# Edits to a minibinder against a bacterial DUF4313 domain-containing protein

The target was a bacterial DUF4313 domain-containing protein.

Target sequence: MEEQKTLGYDWEFGHEELMLEVGAYTYGDRLYIGLCHMEEGRKESFADLTINLPYSPAEQNEAYIDTFAEKSKLNFIRKHKLGKVLPETGYSGYARYRKVAFDLDRLASFDQKGVEKYRKLHEPPKENKQKKRNRGEVR

Starting binder sequence: QLTERGRELLEEFSEELKNYLDELKEMGEHEAKNKIMKILLKFMKKQGVKSREAMKLFKEFMRQNQ

Computed backbone of the complex, before any changes:
């Protein structure tokens, strides 16, 4: 049975050993990265690393960082080499959000299934292997 | 999920925040939110809140004040 690796997370209230959870936000299929831990035999969310800003630009591997505990989240991203903090900012109303270009291969080493599912979600539709039925299908 | 103590702490924080209303009203919205977050941080440290509970309290506060 594979065990999911943990990553050290440090903030003002102490140290945590957290697992990454990679997925997609329902609105816009944007990259989601969360932090979770085991509690009483179950995974329990600790915090979200990202926030969904669907009207701010983001490439497939990019996401905006939630402002709550932003310094510790950015330090965590840098410490574990999860991505590069970009100069661009995003907005929701008056709030400004830092943007990160994540290394999806690096993320996969911590949540292979999550990244695999995320990449498949963004994969262009493949041509039908049995082209016989699809010659008349244009939709 | 917050514990009962966590919910009580949020109620206490809400009451304490009333002491800052006049100051907060004179700030821009961004400044006020930043100030409120700093006050919450200080409150939780004073109460001896542990790491996982602190994150839960922050998340619940944000949910209630969207």
């Amino acid at each position: 049975m594979e065990e999911q690796k943990t990553l050290g997370y440090d903030w003002e209230f102490g140290h945590e050993e957290l697992m990454l959870e990679v997925g997609a936000y329902t609105y816009g299929d944007r990259l989601y990265i969360g932090l979770c831990h085991m509690e009483e035999g179950r995974k329990e969310s600790f915090a979200d690393l990202t926030i969904n800003l669907p009207y701010s630009p983001a490439e497939q591997n990019e996401a905006y960082i939630d402002t709550f505990a932003e310094k510790s989240k950015l330090n965590f991203i840098r410490k574990h080499k999860l991505g590069k903090v970009l100069p661009e900012t995003g907005y929701s109303g008056y709030a400004r959000y830092r943007k990160v270009a994540f290394d999806l291969d690096r993320l996969a080493s911590f949540d292979q299934k999550g990244v695999e599912k995320y990449r498949k979600l963004h994969e262009p539709p493949k041509e039908n292997k049995q082209k016989k039925r699809n010659r008349g299908e244009v939709r | 999920q917050l514990t009962e103590r966590g919910r009580e702490l949020l109620e206490e924080f809400s009451e304490e925040l009333k002491n800052y209303l006049d100051e907060l009203k004179e700030m821009g919205e961004h400044e006020a939110k930043n100030k409120i977050m700093k006050i919450l941080l200080k409150f939780m440290k004073k109460q001896g809140v542990k790491s996982r509970e602190a994150m839960k309290l922050f998340k619940e506060f944000m949910r209630q004040n969207q």

All structures and binding outcomes were predictions drawn from modelled target–binder complexes, and none was measured.

## E29K, K33A, M55Y and F58Y

The predicted binding outlook for this mutant was strongly negative relative to the parent, meaning the best design so far (here the starting binder). Binder M55 had rested against target W11, F46, A47 and F68, whereas Y55 kept only F46, adding a hydrogen bond to its backbone. Binder Y58 lost target W11 and F68, neither K29 nor A33 held target Y94, and the binder shifted. Lost aromatic packing probably contributed.

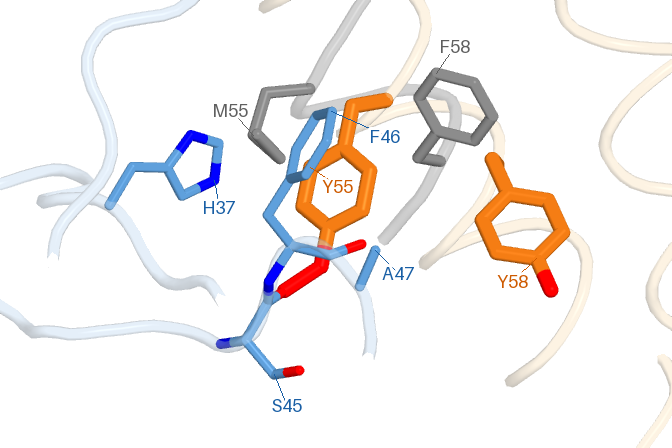
M55Y and F58Y near target H37, S45, F46 and A47, with the parent laid onto the new pose (old side chains gray, new ones orange, target residues blue). The close-ups each come from a single predicted structure, whose polar contacts are dashed; the description keeps to bonds found in a majority of the models.

## H30V, K33Y, R52A and K59T

Following these edits, the binder was predicted to bind far less tightly, and it could not be placed reliably on the target. In the parent, H30 and K33 had touched target Y94, R52 had formed salt bridges with target E16 and E39, and K59 had hydrogen-bonded to the backbone of target F46. Replacing so many polar groups together may have removed the anchors of both contacting helices.

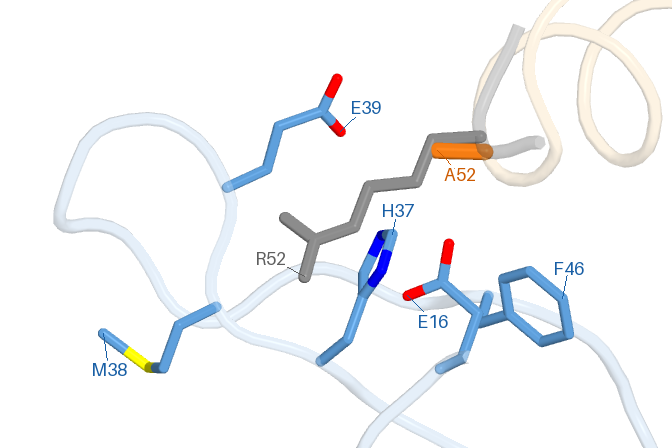
R52A beside target E16, H37, E39 and F46.

## M37K, L40F, L41M and M55R

This mutant was expected to bind much less tightly than the parent and gave no dependable complex. Binder M37 had contacted target F68, L41 target E12 and F13, and M55 the patch around target W11 and F46; L40 had no stable contact. The edits at 37 and 55 put charges where methionines had met nonpolar surface, a plausible penalty because burying a charge strips away its water.

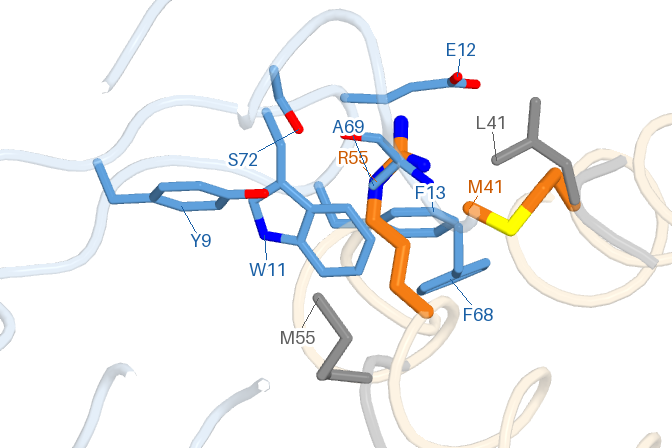
M55R and L41M laid onto the parent's pose, near target W11, E12, F13 and F68.

## S51Y and F58D

The double mutant showed far poorer predicted binding, with no trustworthy placement. On helix 3, the small binder S51 had hydrogen-bonded to target W11 and E16, and F58 had lain against target W11 and F68. Tyrosine may have crowded the first site, and aspartate was a poor chemical match for the aromatic rings at the second.

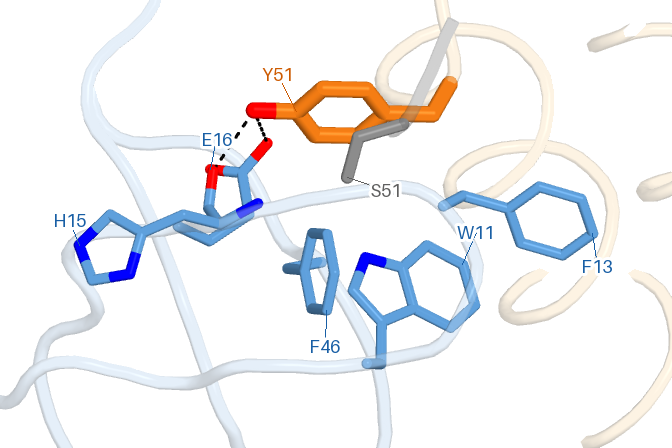
S51Y among target W11, F13, E16 and F46.

## A54W and F58W

The computed outlook for this pair was strongly negative, and the binder's position was uncertain. Binder A54 had fitted against target W11 and F13, with F58, a helical turn away, also touching target W11. Two tryptophans were probably more bulk than this face of helix 3 could accommodate.

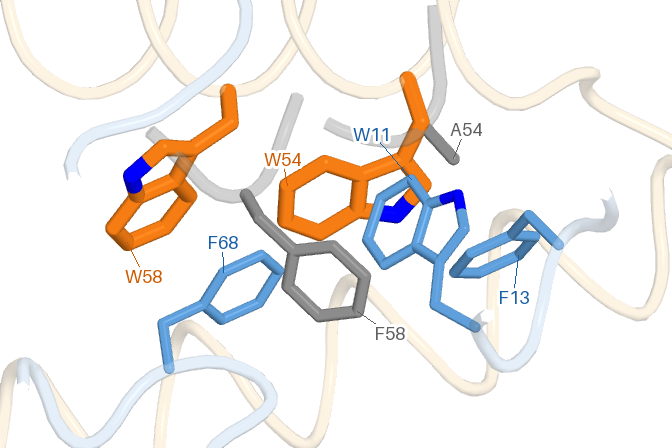
A54W and F58W with target W11, F13 and F68.

## M37Q and L41M

Following these helix 2 edits, the binder was predicted to bind more tightly, and it became the parent. Binder Q37 retained the contact with target F68, while M41 met target W11 and F13 where leucine had met E12 and F13. The binder shifted: its N34 gained target T67 and F68 and its K38 reached target E12, while M44 and K45 lost packing against target F13 and S51 lost its hydrogen bond to target W11. Flexible methionine may have suited the aromatic pair, although neither edit was tested alone.

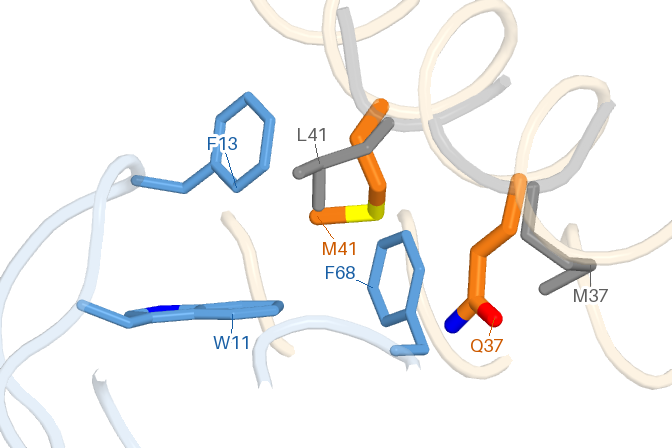
L41M and M37Q near target W11, F13 and F68, with the preceding binder laid onto the new pose.

## N34V, M41F, K45M and K56L

This mutant was modelled as binding much less tightly than the new parent. Binder V34 lost the hydrogen bond to target T67, L56 lost the salt bridge to target E39, and the unedited K38 parted from target E12. Binder F41 spread across target W11, E12, F13, F68 and A69, and M45 settled against target E12 and F13. The broader packing apparently did not compensate for the lost polar interactions.

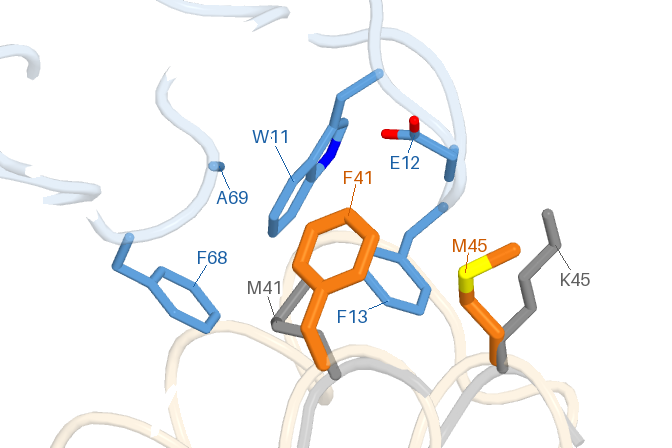
M41F and K45M near target W11, E12, F13 and F68, with the parent laid onto the new pose.

## H30Q and K38L

This mutant showed better predicted binding, and both edits were carried forward. Binder L38 exchanged lysine's salt bridge with target E12 for packing against target F13, a natural partner for an aliphatic side chain. Binder Q30 only grazed target I51, D66, T67 and Y97, and the histidine had been similarly peripheral. The leucine contact offered one explanation, but the two edits were not separated.

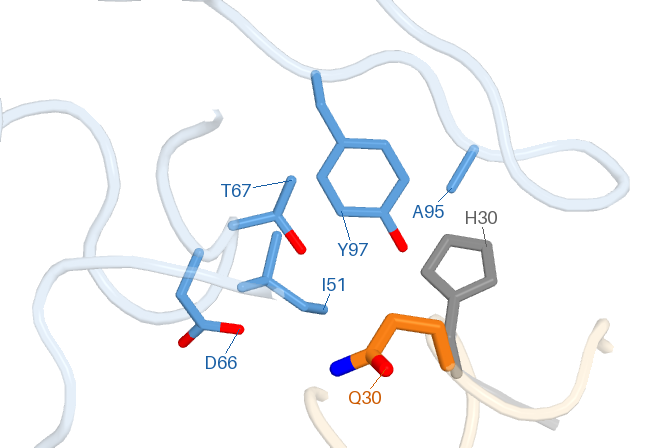
H30Q near target I51, D66, T67, A95 and Y97.

## N34M, M41F, R52T and M55D

The predicted outlook here was strongly negative, and no reliable binding geometry emerged. Binder N34 had hydrogen-bonded to target T67, M41 had touched target W11 and F13, and R52 had engaged target E16, E17, H37 and F46. Threonine lacked arginine's reach and charge, while D55 put an acid where methionine had met target W11, F46 and A47. Any of these changes could have contributed.

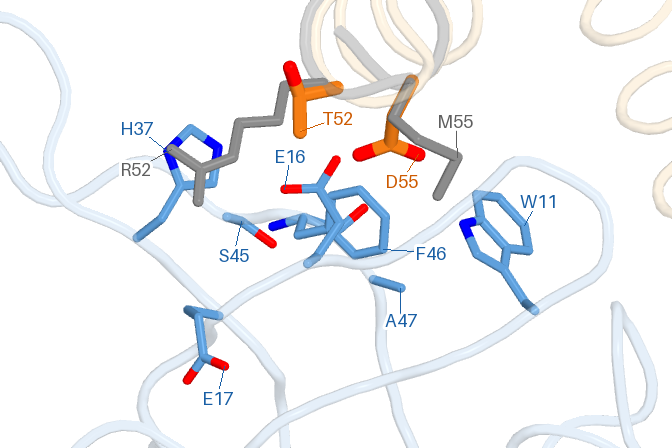
R52T and M55D laid onto the parent's pose, near target W11, E16, H37 and F46.

## E11K and K59R

Following these edits, the binder was expected to bind about as tightly as the parent, which was retained. Binder position 11, on helix 1, made no lasting contact with either side chain. Binder R59 preserved lysine's hydrogen bonds to the backbone of target S45 and F46, suggesting that either long, basic donor could serve. Binder K56 lost its salt bridge to target E39 without an evident net cost.

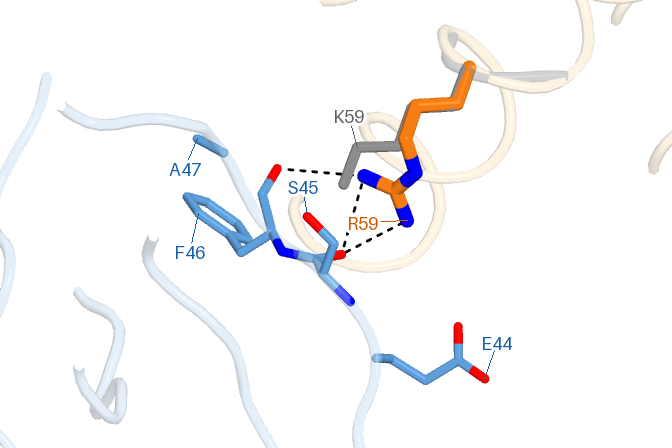
K59R alongside target E44, S45, F46 and A47.

## Q37I and K59Y

This mutant was predicted to bind far less tightly than the parent. Binder I37 still touched target F68, but Y59 lost the hydrogen bonds to target S45 and F46 and merely brushed that strand. Binder R52 also lost its hydrogen bond to target H37 and its contact with target F46, and M55 lost target A47. These losses pointed to a loosened helix 3, though an effect of Q37I was not excluded.

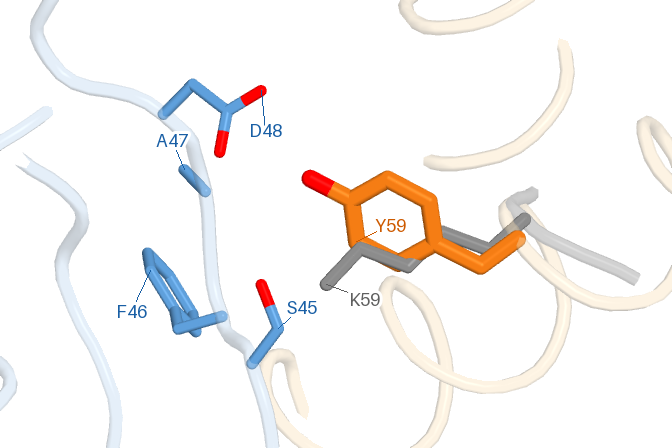
K59Y alongside target S45, F46, A47 and D48.

## L24I, K25E, N34D and K45A

The mutant showed much poorer computed binding. Binder positions 24 and 25 stayed off the interface, and A45, like lysine, only skimmed target E12 and F13. The binder moved, leaving D34 without asparagine's contacts to target T67 and F68. Binder L38, K42 and S51 lost contacts with target F13, although M44 gained one and E29 and Q30 reached target Y94 and R96. The contacts did not reveal which edit caused the movement.

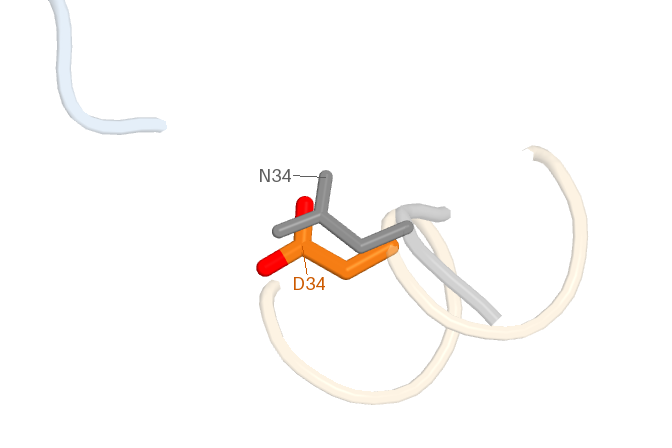
N34D, with the parent laid onto the new pose and no target residues drawn.

## R52Y and K56R

The predicted outlook for this pair was roughly neutral, and neither edit was kept. Binder Y52 gave up arginine's salt bridge and hydrogen bonds but still lay against target E16, H37 and F46. Binder R56 paired with target E44 instead of E39, and S51 gained a hydrogen bond to target E16. Packing by a large side chain may thus have been much of the role of position 52, although the new polar contacts could have offset a loss.

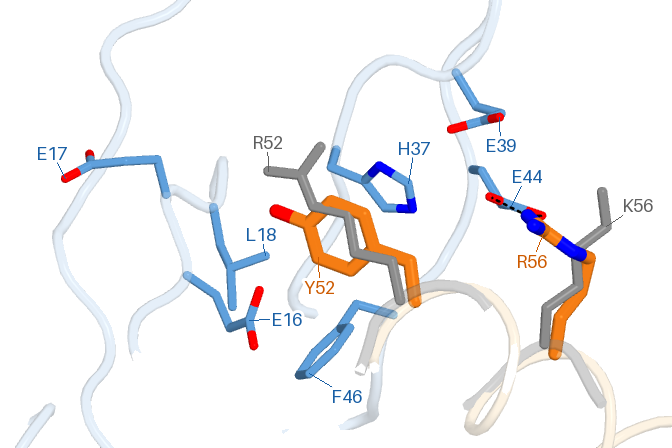
R52Y and K56R near target E16, H37, E39, E44 and F46.

## S51W and K56R

Following these edits, the binder was predicted to bind much less tightly, and its orientation was unresolved. Binder S51 had hydrogen-bonded to the backbone of target F13, and K56 had paired with target E39. Because K56R had been tolerated in the preceding mutant, crowding by tryptophan was the likelier cause, consistent with the earlier mutant containing S51Y.

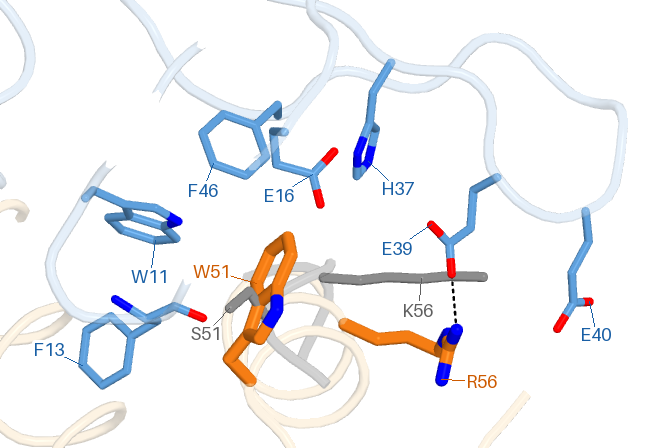
S51W and K56R near target W11, F13, E16 and E39.

## R52V and K56V

The double valine mutant was expected to bind far less tightly than the parent and yielded no credible complex. Binder R52 and K56 had formed salt bridges with target E16 and E39, respectively. Short, uncharged valines could not replace those bridges and probably could not cover target H37 and F46 as arginine or tyrosine had. Their branching may also have destabilized helix 3.

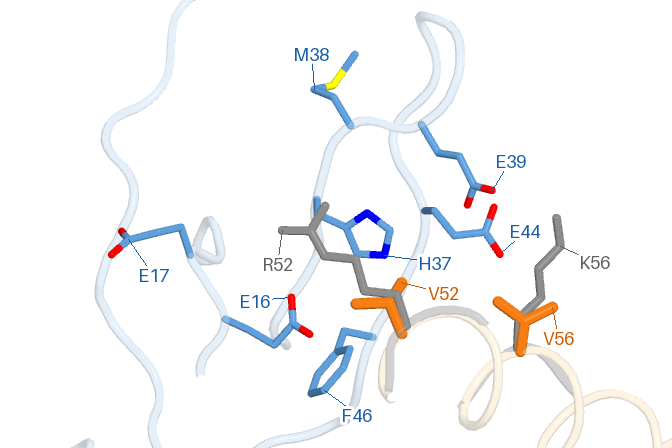
R52V and K56V laid onto the parent's pose, near target E16, H37, E39 and F46.

## Q30T, M41T, R52N and M55V

This mutant showed far poorer predicted binding, in a shifted position. Binder T30 and N52 made no persistent contacts, T41 kept target F13 but lost W11, and V55 kept target F46 but lost W11 and A47. Elsewhere, helix 2 lost packing against target F13 and F68. Every edit shortened a side chain, suggesting that the interface depended on reach.

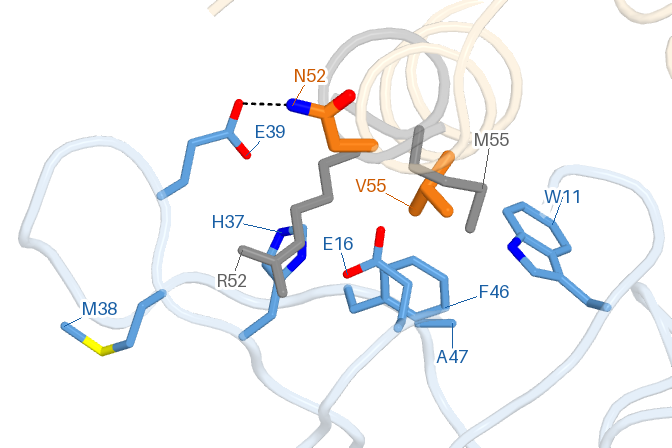
R52N and M55V near target W11, E16, H37, F46 and A47.

## G28N, R52E, M55L and K59R

The modelled outlook was strongly negative, with no well-defined placement. Binder E52 put a negative charge where arginine had paired with target E16, making repulsion plausible. Branched L55 may also have fitted target W11, F46 and A47 less well than methionine. K59R had been tolerated before, and binder G28, in a loop, had made no regular contact, although replacing it could have altered the fold.

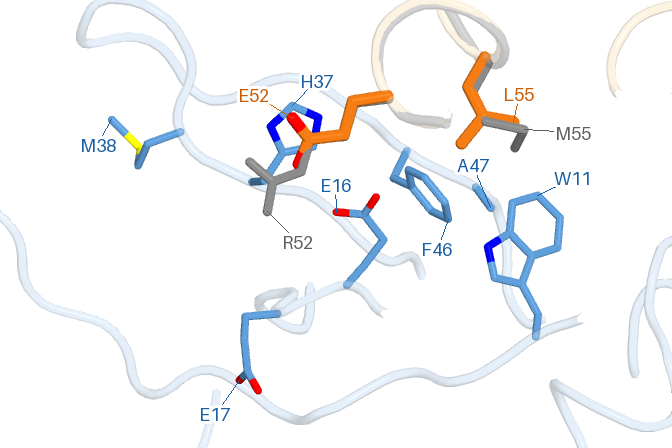
R52E and M55L laid onto the parent's pose, near target W11, E16, H37 and F46.

## Q30Y and K59G

Following these edits, the binder was predicted to bind less tightly. Where glutamine had made only glancing contact, binder Y30 packed against target I51 and Y97 and hydrogen-bonded to target D66 and T67. Binder G59, however, lost the hydrogen bonds to target S45 and F46. That loss, perhaps with glycine's weak helix propensity, appeared to outweigh the gains.

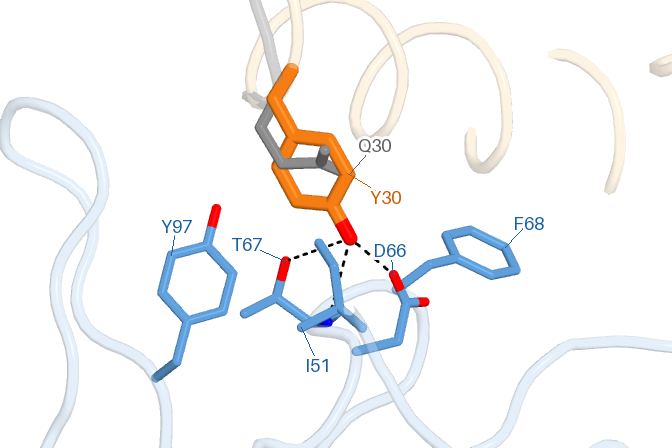
Q30Y among target I51, D66, T67, F68 and Y97.

## E12Q, N34D, I36T and K59R

This mutant was predicted to bind more tightly than the parent, and all four edits were kept. Binder D34 preserved the hydrogen bond to target T67 and the contact with target F68, and now also packed against T67. Binder R59 maintained the bonds to the backbone of target S45 and F46, while binder positions 12 and 36 remained off the interface. The unedited Q30 gained a hydrogen bond to target T67, and M55 regained target F68.

Subtly better seating may have explained the gain, but no single edit could be credited. N34D and K59R had each appeared in a mutant with far poorer predicted binding, so the accompanying edits evidently mattered.

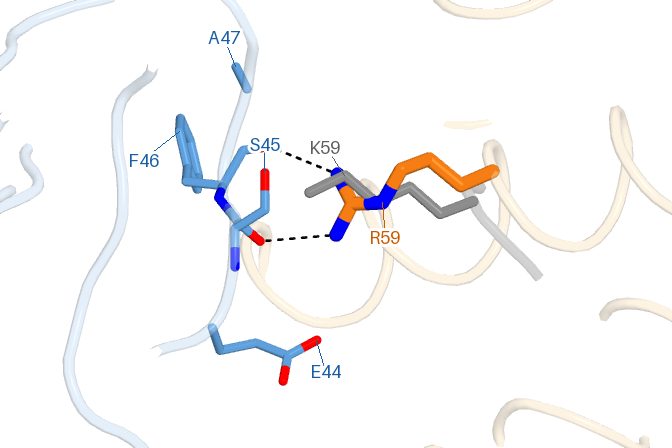
K59R beside target E44, S45, F46 and A47.

## The design carrying E12Q, H30Q, N34D, I36T, M37Q, K38L, L41M and K59R

That mutant was the best design overall, with a confidently modelled interface and far better predicted binding than the starting binder.

Final binder sequence: QLTERGRELLEQFSEELKNYLDELKEMGEQEAKDKTQLILMKFMKKQGVKSREAMKLFREFMRQNQ

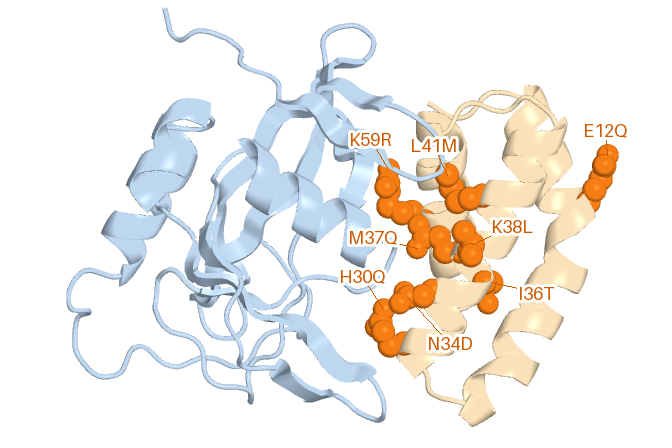
The whole final complex, with the target pale blue, the binder pale orange and side chains that differ from the start as orange spheres.

The predictions favored flexible or aliphatic side chains over the target's aromatic residues. Binder M55 covered target W11, F46, A47 and F68, and M41 covered target W11 and F13. Binder L38, K42 and K45 lay against target F13, and Q37 against target F68.

Around this core, they favored polar anchors. On helix 2, Q30 hydrogen-bonded to target T67 and Y97, and a short polar residue at 34 bonded to target T67. On helix 3, position 52 suited a large side chain, arginine or possibly tyrosine, against target E16, H37 and F46. Lysine or arginine suited both position 56, near target E39 and E44, and position 59, at the backbone of target S45 and F46.

Because edits were always combined, the liabilities remained inferences. The predictions argued against bulky aromatics at binder positions 51 and 54, short or acidic residues at 52, nonpolar residues at 34 and 56, and loss of the long basic donor at 59. They also favored keeping M41, M55 and F58, although F58 was not among the final contacts, and they did not reward extra packing that came at the expense of the polar anchors.